Side-chain replacements in a minibinder against a MIP18 family-like protein

Our target is a MIP18 family-like domain-containing protein from Bacillota.

Target sequence: MNNSADLRREPTRPADREALARTLLRNVYDPEIGLNIIDLGLVYDLQVDEQDRCRVLMTFTTAGCPVGGHLVNEVYEALTVLGFADVKVDITFDPPWSPQRMSPEARQQLGWP

Starting binder sequence: SKEKERILRRPAKILVRELEATGDVEGALRKMESHLAKVAQFVNEEEKAYIRRFLRNFKKALGAFEEFMRARNN

Co-folded model of the target and the binder:
């Protein structure tokens, strides 16, 4: 299908797309702690390249999380509506997550000194 | 299922690009809702549930876009 008109806009920069994706992932919550995965520091890396491919490297608060597969799928589905050329979500436990990865706001919300 | 993702994801890509260029959040939502209402007429109940989940995620993306734009303007 050749739609020749009207689609030649300047692409949004990868860094802007990364920031948008990170903002969107604040709607994804860890079901055990009840805080979003960005503030918990579960997203170790989020990159959007010049080909608009989005890659996420994330972890869980425990290595044997029984709901981990559902959380990964939730991240994947949340990001697909942004229209990336590709979305890949990978899991790592190296380094293991620790509470020191939480944002200052998240630590305050949980009552951690 | 791949075909339905293509029918949903490609229109979403187009609408997100248009939103990024114009800032018209209400327009993007109306166009997506109209599109999904048409698709929903031709799918089974499991596929309707997927469509409802997709629309919910799309609305969250519009909210994230508004939040992102506010942060850039400050």
């Amino acid at each position: 299908m050749n739609n020749s008109a009207d689609l030649r806009r300047e692409p949004t920069r990868p860094a802007d797309r990364e920031a948008l994706a990170r903002t969107l992932l604040r709607n994804v919550y860890d079901p055990e702690i009840g805080l979003n995965i960005i503030d918990l520091g579960l997203v170790y890396d989020l990159q959007v390249d010049e080909q608009d491919r989005c890659r996420v490297l994330m972890t869980f608060t425990t290595a044997g999380c029984p709901v981990g597969g559902h959380l990964v799928n939730e991240v994947y589905e949340a990001l697909t509506v942004l229209g990336f050329a590709d979305v890949k979500v990978d899991i790592t436990f190296d380094p293991p997550w620790s509470p020191q990865r939480m944002s200052p706001e998240a630590r305050q919300q949980l009552g951690w000194p | 299922s791949k075909e339905k993702e293509r029918i949903l994801r490609r229109p979403a890509k187009i609408l997100v690009r248009e939103l990024e260029a114009t800032g018209d959040v209400e327009g993007a939502l109306r166009k997506m809702e109209s599109h999904l209402a048409k698709v929903a007429q031709f799918v089974n109940e499991e596929e309707k549930a997927y469509i409802r989940r997709f629309l919910r995620n799309f609305k969250k993306a519009l909210g994230a876009f508004e939040e992102f734009m506010r942060a850039r303007n400050n």

The structures and binding effects we discuss are all model predictions, so experiments might tell a different story.

We begin with p.Lys13Gln, p.Val16Leu and p.Ala64Trp. Engineered into the starting binder, they greatly loosen predicted binding. Originally, binder Lys13 and Val16 in helix 1 meet target Gly83 and Leu82 respectively, while Ala64 in helix 3 lies against target Thr23 and Leu24. The mutant cannot be placed reliably. Tryptophan may crowd the target helix, but we cannot single out one replacement.

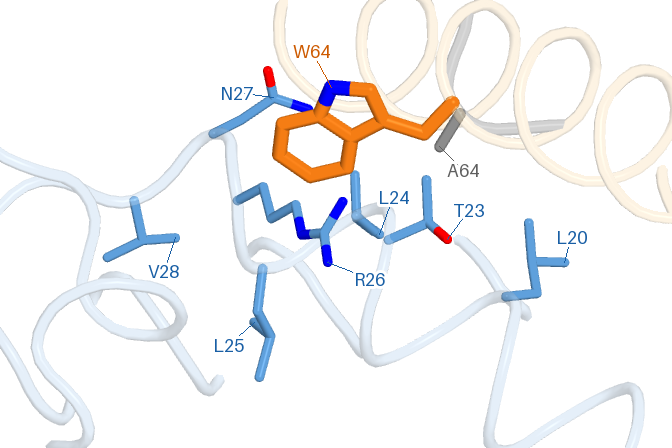
Here is p.Ala64Trp, laid onto the earlier pose near target Thr23 and Leu24, with the old side chain gray, the new one orange and the target blue. Throughout, dashed lines are the polar contacts of just the one model drawn; a bond that most other predictions lack is treated as absent in the text.

Introduced into the starting design, p.Arg17Trp produces no net change in predicted binding. Neither side chain makes a lasting target contact from this helix 1 position, which may be why such different chemistry is tolerated. We keep arginine.

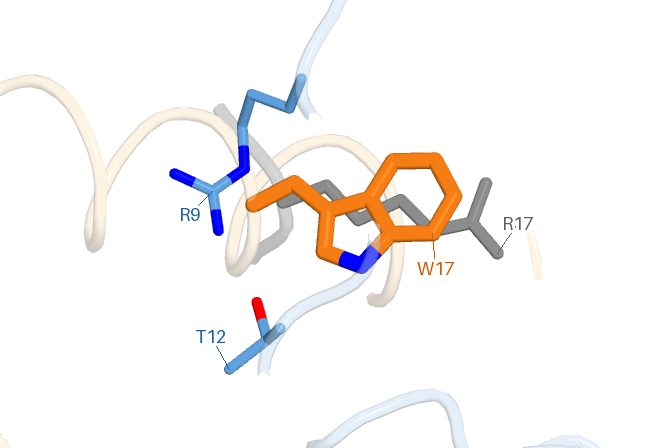
We see p.Arg17Trp with target Arg9 and Thr12.

Under p.Lys13Ile and p.Arg17Tyr, the interface is expected to become weaker. Binder Lys13 originally touches target Gly83, whereas the mutant has no dependable pose. Since position 17 tolerates another aromatic ring, I suspect the loss of lysine, though that is an inference.

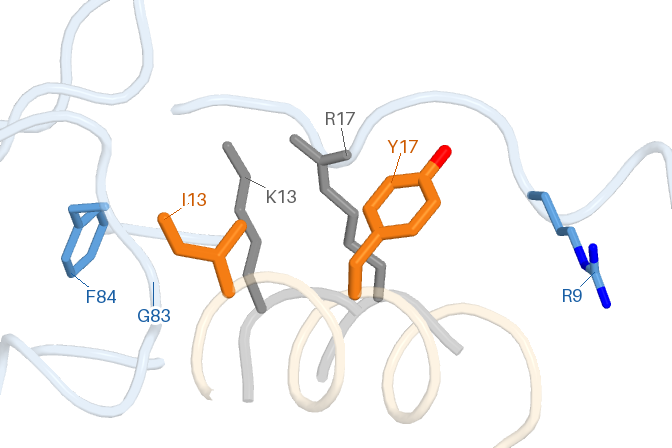
Here p.Lys13Ile and p.Arg17Tyr appear with target Arg9, Gly83 and Phe84.

Built into the starting design, p.Ala12Tyr loosens modelled binding. This helix 1 alanine only grazes target Val81, and with tyrosine the binder's placement becomes uncertain. There may be too little room for a ring.

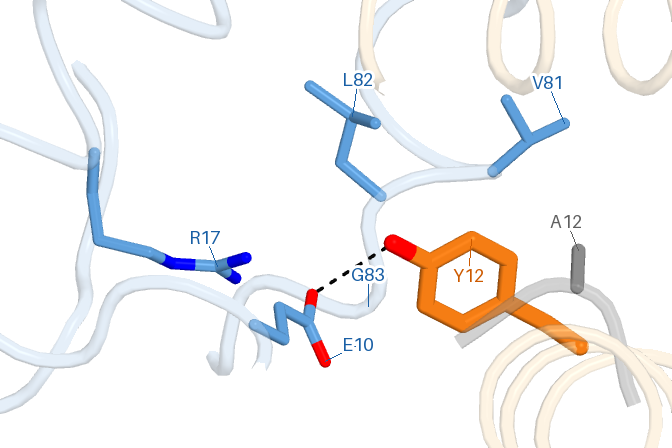
This is p.Ala12Tyr with target Val81, Leu82 and Gly83.

Introducing p.Phe54Tyr leaves predicted binding about the same. Either ring reaches from helix 3 to target Val81, so the hydrophobic contact survives. Elsewhere, binder Glu5 gains a hydrogen bond to target Tyr76 without evident benefit, and we keep phenylalanine.

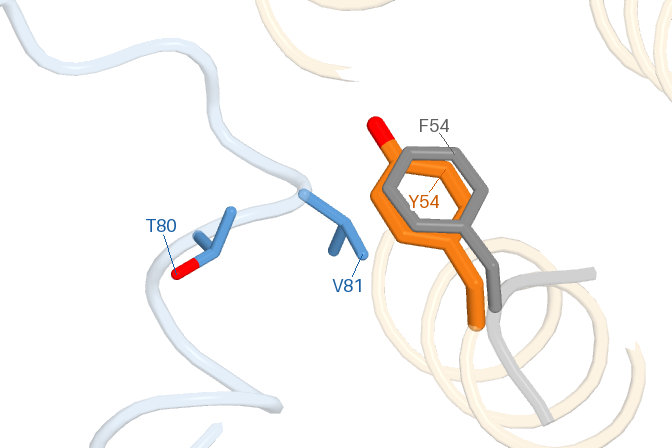
We see p.Phe54Tyr beside target Thr80 and Val81.

With p.Asn57Phe, the computed interface becomes weaker. Binder Asn57, in helix 3, rests against target Ala78 and Val81, and phenylalanine keeps both while adding target Val28. These contacts do not explain the loss, but they remind us that touching more need not help.

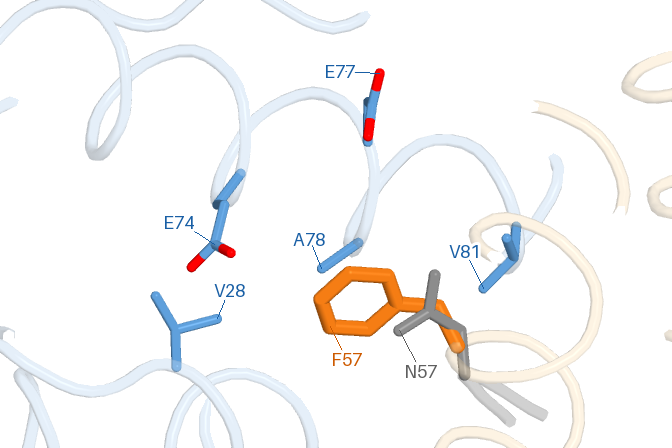
Here is p.Asn57Phe among target Val28, Ala78 and Val81.

Engineered together into the starting design, p.Ala12Ile and p.Glu67Leu loosen predicted binding. Isoleucine presses against target Val81 and Gly83, where alanine hardly reaches Val81. In helix 3, leucine retains little of glutamate's contact with target Thr23. Crowding at the first site or poorer contact at the second could be responsible.

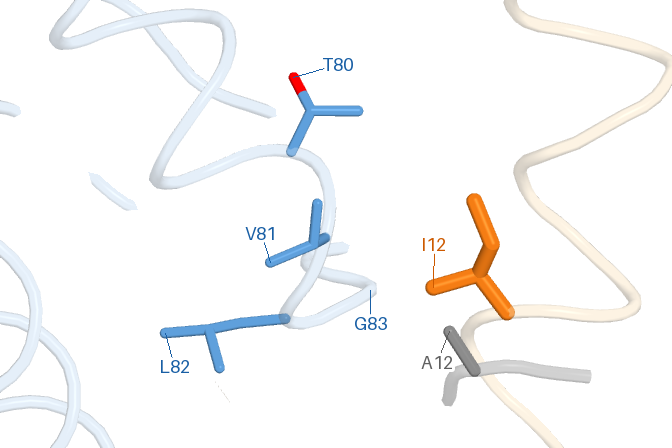
This view shows p.Ala12Ile with target Thr80 through Gly83.

Introduced as a pair, p.Ala21Gly and p.Phe65Ser produce a large loss in predicted binding. Binder Ala21 has no steady partner and Phe65 only brushes target Leu20, yet the mutant finds no convincing pose. Direct contacts explain little here. Perhaps a flexible glycine in helix 1, or a missing hydrophobic ring in helix 3, unsettles the binder's own fold.

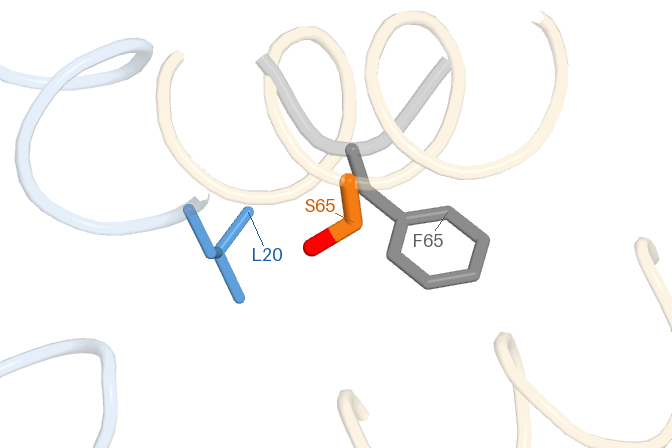
We see p.Phe65Ser near target Leu20.

Under p.Ala12Trp, p.Arg53Tyr and p.Phe54Tyr, the interface is predicted to become much weaker. Binder Arg53 in helix 3 originally forms a salt bridge with target Glu77, which tyrosine cannot reproduce, and the mutant's pose is too uncertain to read. Because p.Phe54Tyr alone is tolerated, suspicion falls on that lost charge and on tryptophan's bulk beside target Val81.

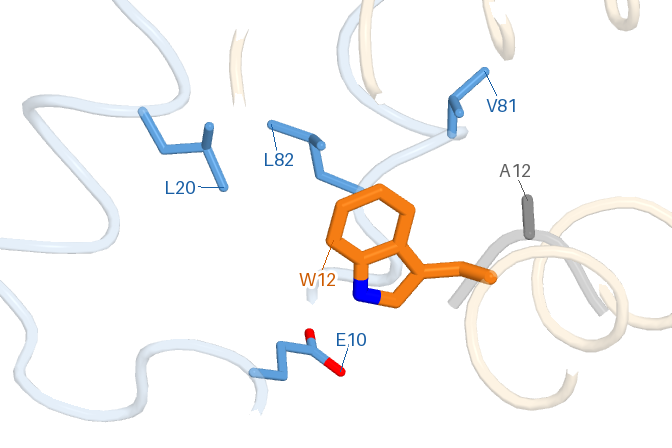
Here is p.Ala12Trp with target Leu20, Val81 and Leu82.

Engineered into the starting binder, still the best design so far, p.Arg17Asp, p.Lys60Gln and p.Phe68Trp tighten predicted binding. Binder position 17 remains without a steady contact, and position 60 stays against target Asn27. At position 68, late in helix 3, tryptophan keeps target Asp16 and Ala19 but loses Leu20. The contacts offer no clear reason for the gain, although the binder does become less positively charged. We carry all three forward.

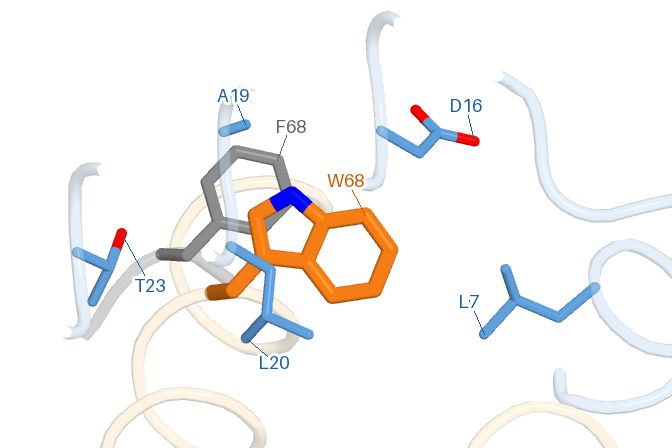
This is p.Phe68Trp with target Asp16, Ala19 and Leu20.

Introduced into this new background, p.Ala12Tyr produces a loss in modelled binding. Alanine sits against target Val81, but tyrosine finds no stable partner and the binder shifts. Binder Phe65 picks up target Glu10 and Pro11, while binder Lys13 and Val16 leave target Gly83 and Leu82, and binder Glu20 loses its salt bridge to target Arg17. Again the ring seems too large, so alanine stays.

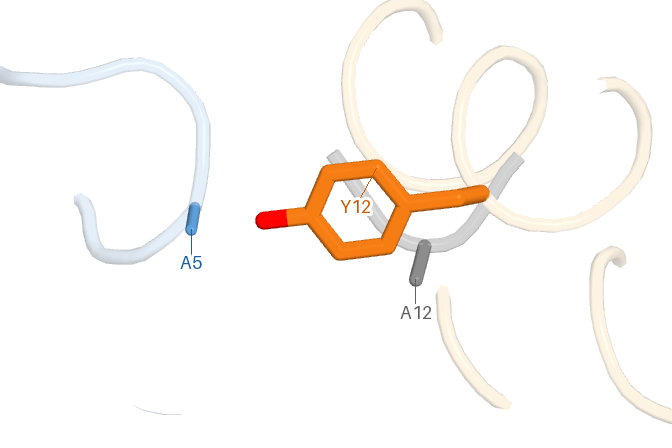
We see p.Ala12Tyr near target Ala5, with the old binder laid onto the new pose.

Under p.Glu20Phe, the predicted interface becomes much stronger. In helix 1, glutamate makes a hydrogen bond to target Thr12 and a salt bridge with target Arg17. Phenylalanine instead nestles against target Thr12, Asp16, Arg17 and Leu20. It probably covers leucine and the carbon portions of those polar residues without the cost of stripping water from a charge. Nearby, binder Asp17 gains a hydrogen bond to target Thr12, and binder Lys13 and Ala21 reach target Arg17 and Arg9 respectively. This replacement comes alone, so it earns the credit, and we keep it.

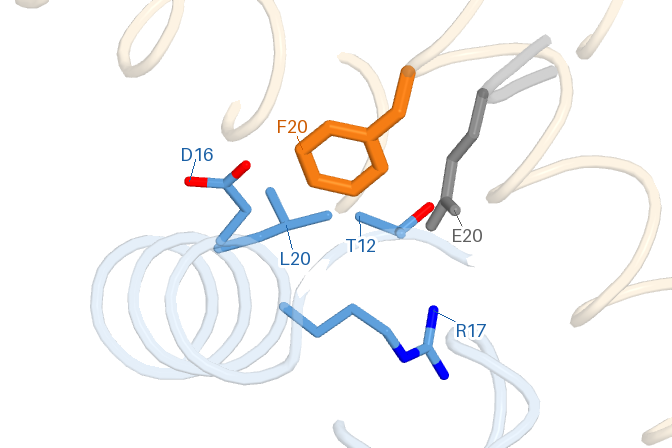
Here is p.Glu20Phe among target Thr12, Asp16, Arg17 and Leu20.

Built into the best design so far, p.Lys4Leu and p.Trp68Leu tighten computed binding. Binder position 4, early in helix 1, has no regular target contact either way. At position 68, leucine keeps target Ala19 and trades target Asp16 for Leu20, plausibly a better match for a hydrophobic side chain. Binder Glu5 also settles against target Tyr76. We retain both replacements without knowing their separate shares.

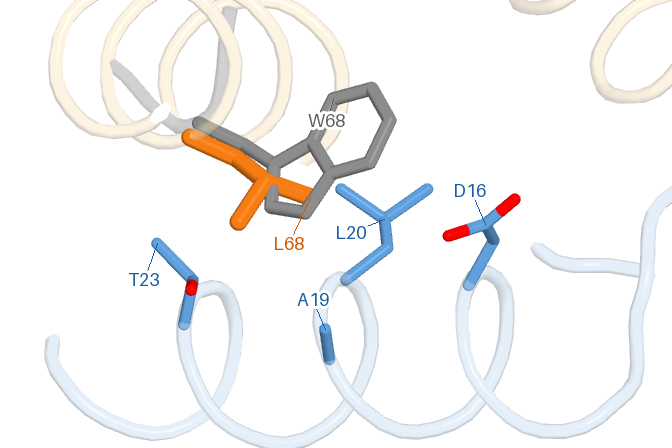
This view shows p.Trp68Leu with target Asp16, Ala19 and Leu20.

Introduced into that design, p.Gly23Lys and p.Gln60Lys produce no net change in predicted binding. Binder position 23 lies in a loop with no steady target partner before or after, and both long side chains at position 60 meet target Asn27. We adopt neither.

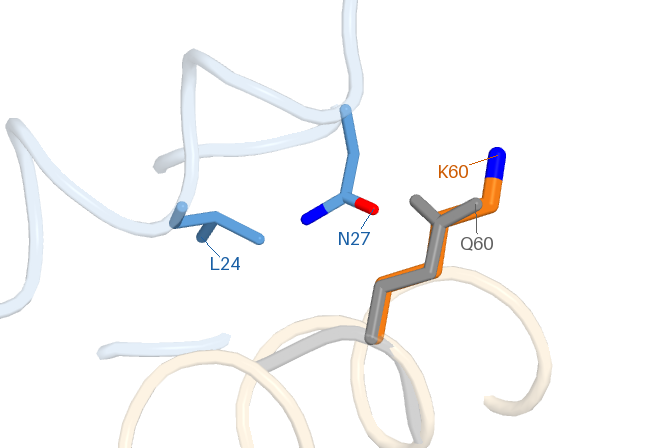
We see p.Gln60Lys beside target Leu24 and Asn27.

With p.Ala12Gly, p.Ser34Ala and p.Gln60Lys, the modelled interface becomes neither stronger nor weaker. Like alanine, glycine skims target Val81, Leu82 and Gly83, though it misses Thr80, and its tolerance fits a site with little room. Binder position 34 in helix 2 stays out of regular contact, and position 60 still meets target Asn27. None is carried forward.

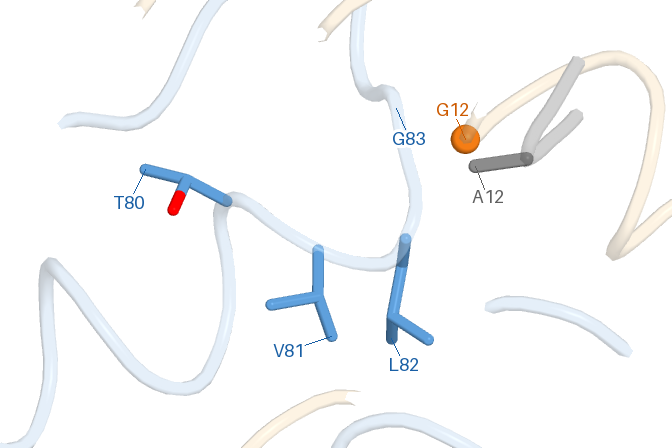
Here is p.Ala12Gly with target Thr80 through Gly83.

Engineered into the best design so far, p.Gln60Lys and p.Ala61Leu preserve predicted binding. Lysine maintains the contact with target Asn27. Binder Ala61 in helix 3 touches target Leu24, and leucine extends this to target Leu20, Val81 and Leu82. That hydrophobic patch apparently has room, but filling it brings no clear gain in this pair, so we leave both out.

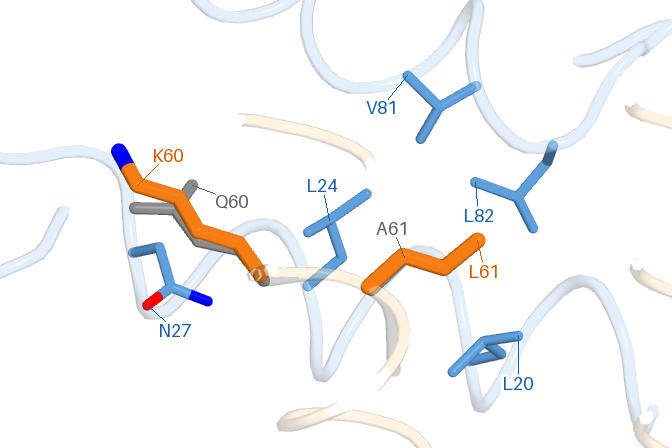
Here p.Ala61Leu and p.Gln60Lys appear with target Leu20, Leu24, Asn27, Val81 and Leu82.

Introducing p.Glu67Asp produces essentially no change in predicted binding. Binder Glu67 lies against target Thr23 and forms a salt bridge with target Arg26. The shorter aspartate loses the bridge and scarcely reaches the threonine, suggesting that neither contact is essential. We keep glutamate.

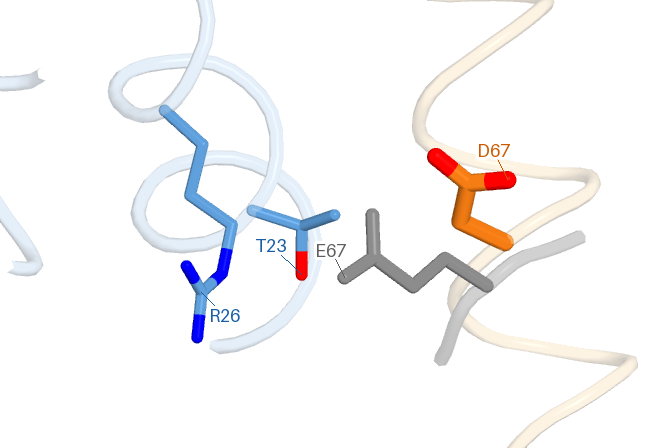
This is p.Glu67Asp with target Thr23 and Arg26.

The best design of the series therefore carries p.Lys4Leu, p.Arg17Asp, p.Glu20Phe, p.Lys60Gln and p.Phe68Leu relative to the start. It is predicted to bind far better than the starting design, and its interface is modelled with confidence.

Final binder sequence: SKELERILRRPAKILVDELFATGDVEGALRKMESHLAKVAQFVNEEEKAYIRRFLRNFKQALGAFEELMRARNN

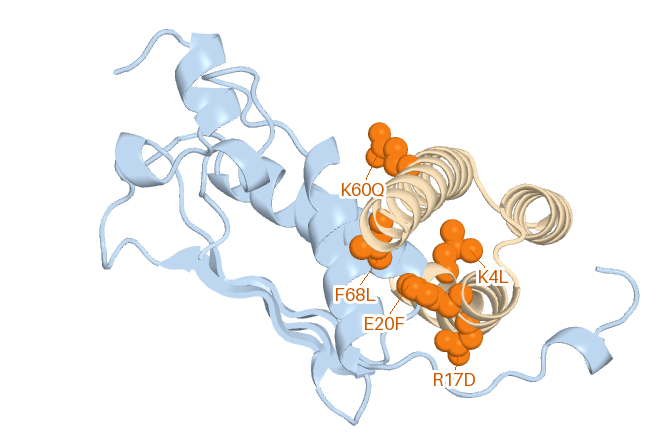
The whole final complex shows the target in pale blue and the binder in pale orange, with side chains that differ from the start as orange spheres.

So what does this target want? The predictions most clearly favor phenylalanine over glutamate at binder position 20, against target Thr12, Asp16 and Leu20, with binder Asp17 hydrogen bonding to that threonine. Less directly, they favor leucine at position 68, beside target Ala19 and Leu20. Hydrophobic contacts carry much of the remaining modelled interface: binder Val16 meets target Leu82, binder Phe54 and Phe58 meet target Val81, and binder Ala61 and Ala64 meet target Leu24. Binder Arg53 and Arg72 add positive charges opposite target Glu77 and Asp16. There is some freedom, with tyrosine tolerated at binder position 54, lysine at 60, leucine at 61 and aspartate at 67.

The predictions also favor keeping binder position 12 small and avoiding phenylalanine at 57. More tentatively, because these replacements come only in groups, they argue against tryptophan at 64 and against giving up binder Lys13, Arg53 or Phe65.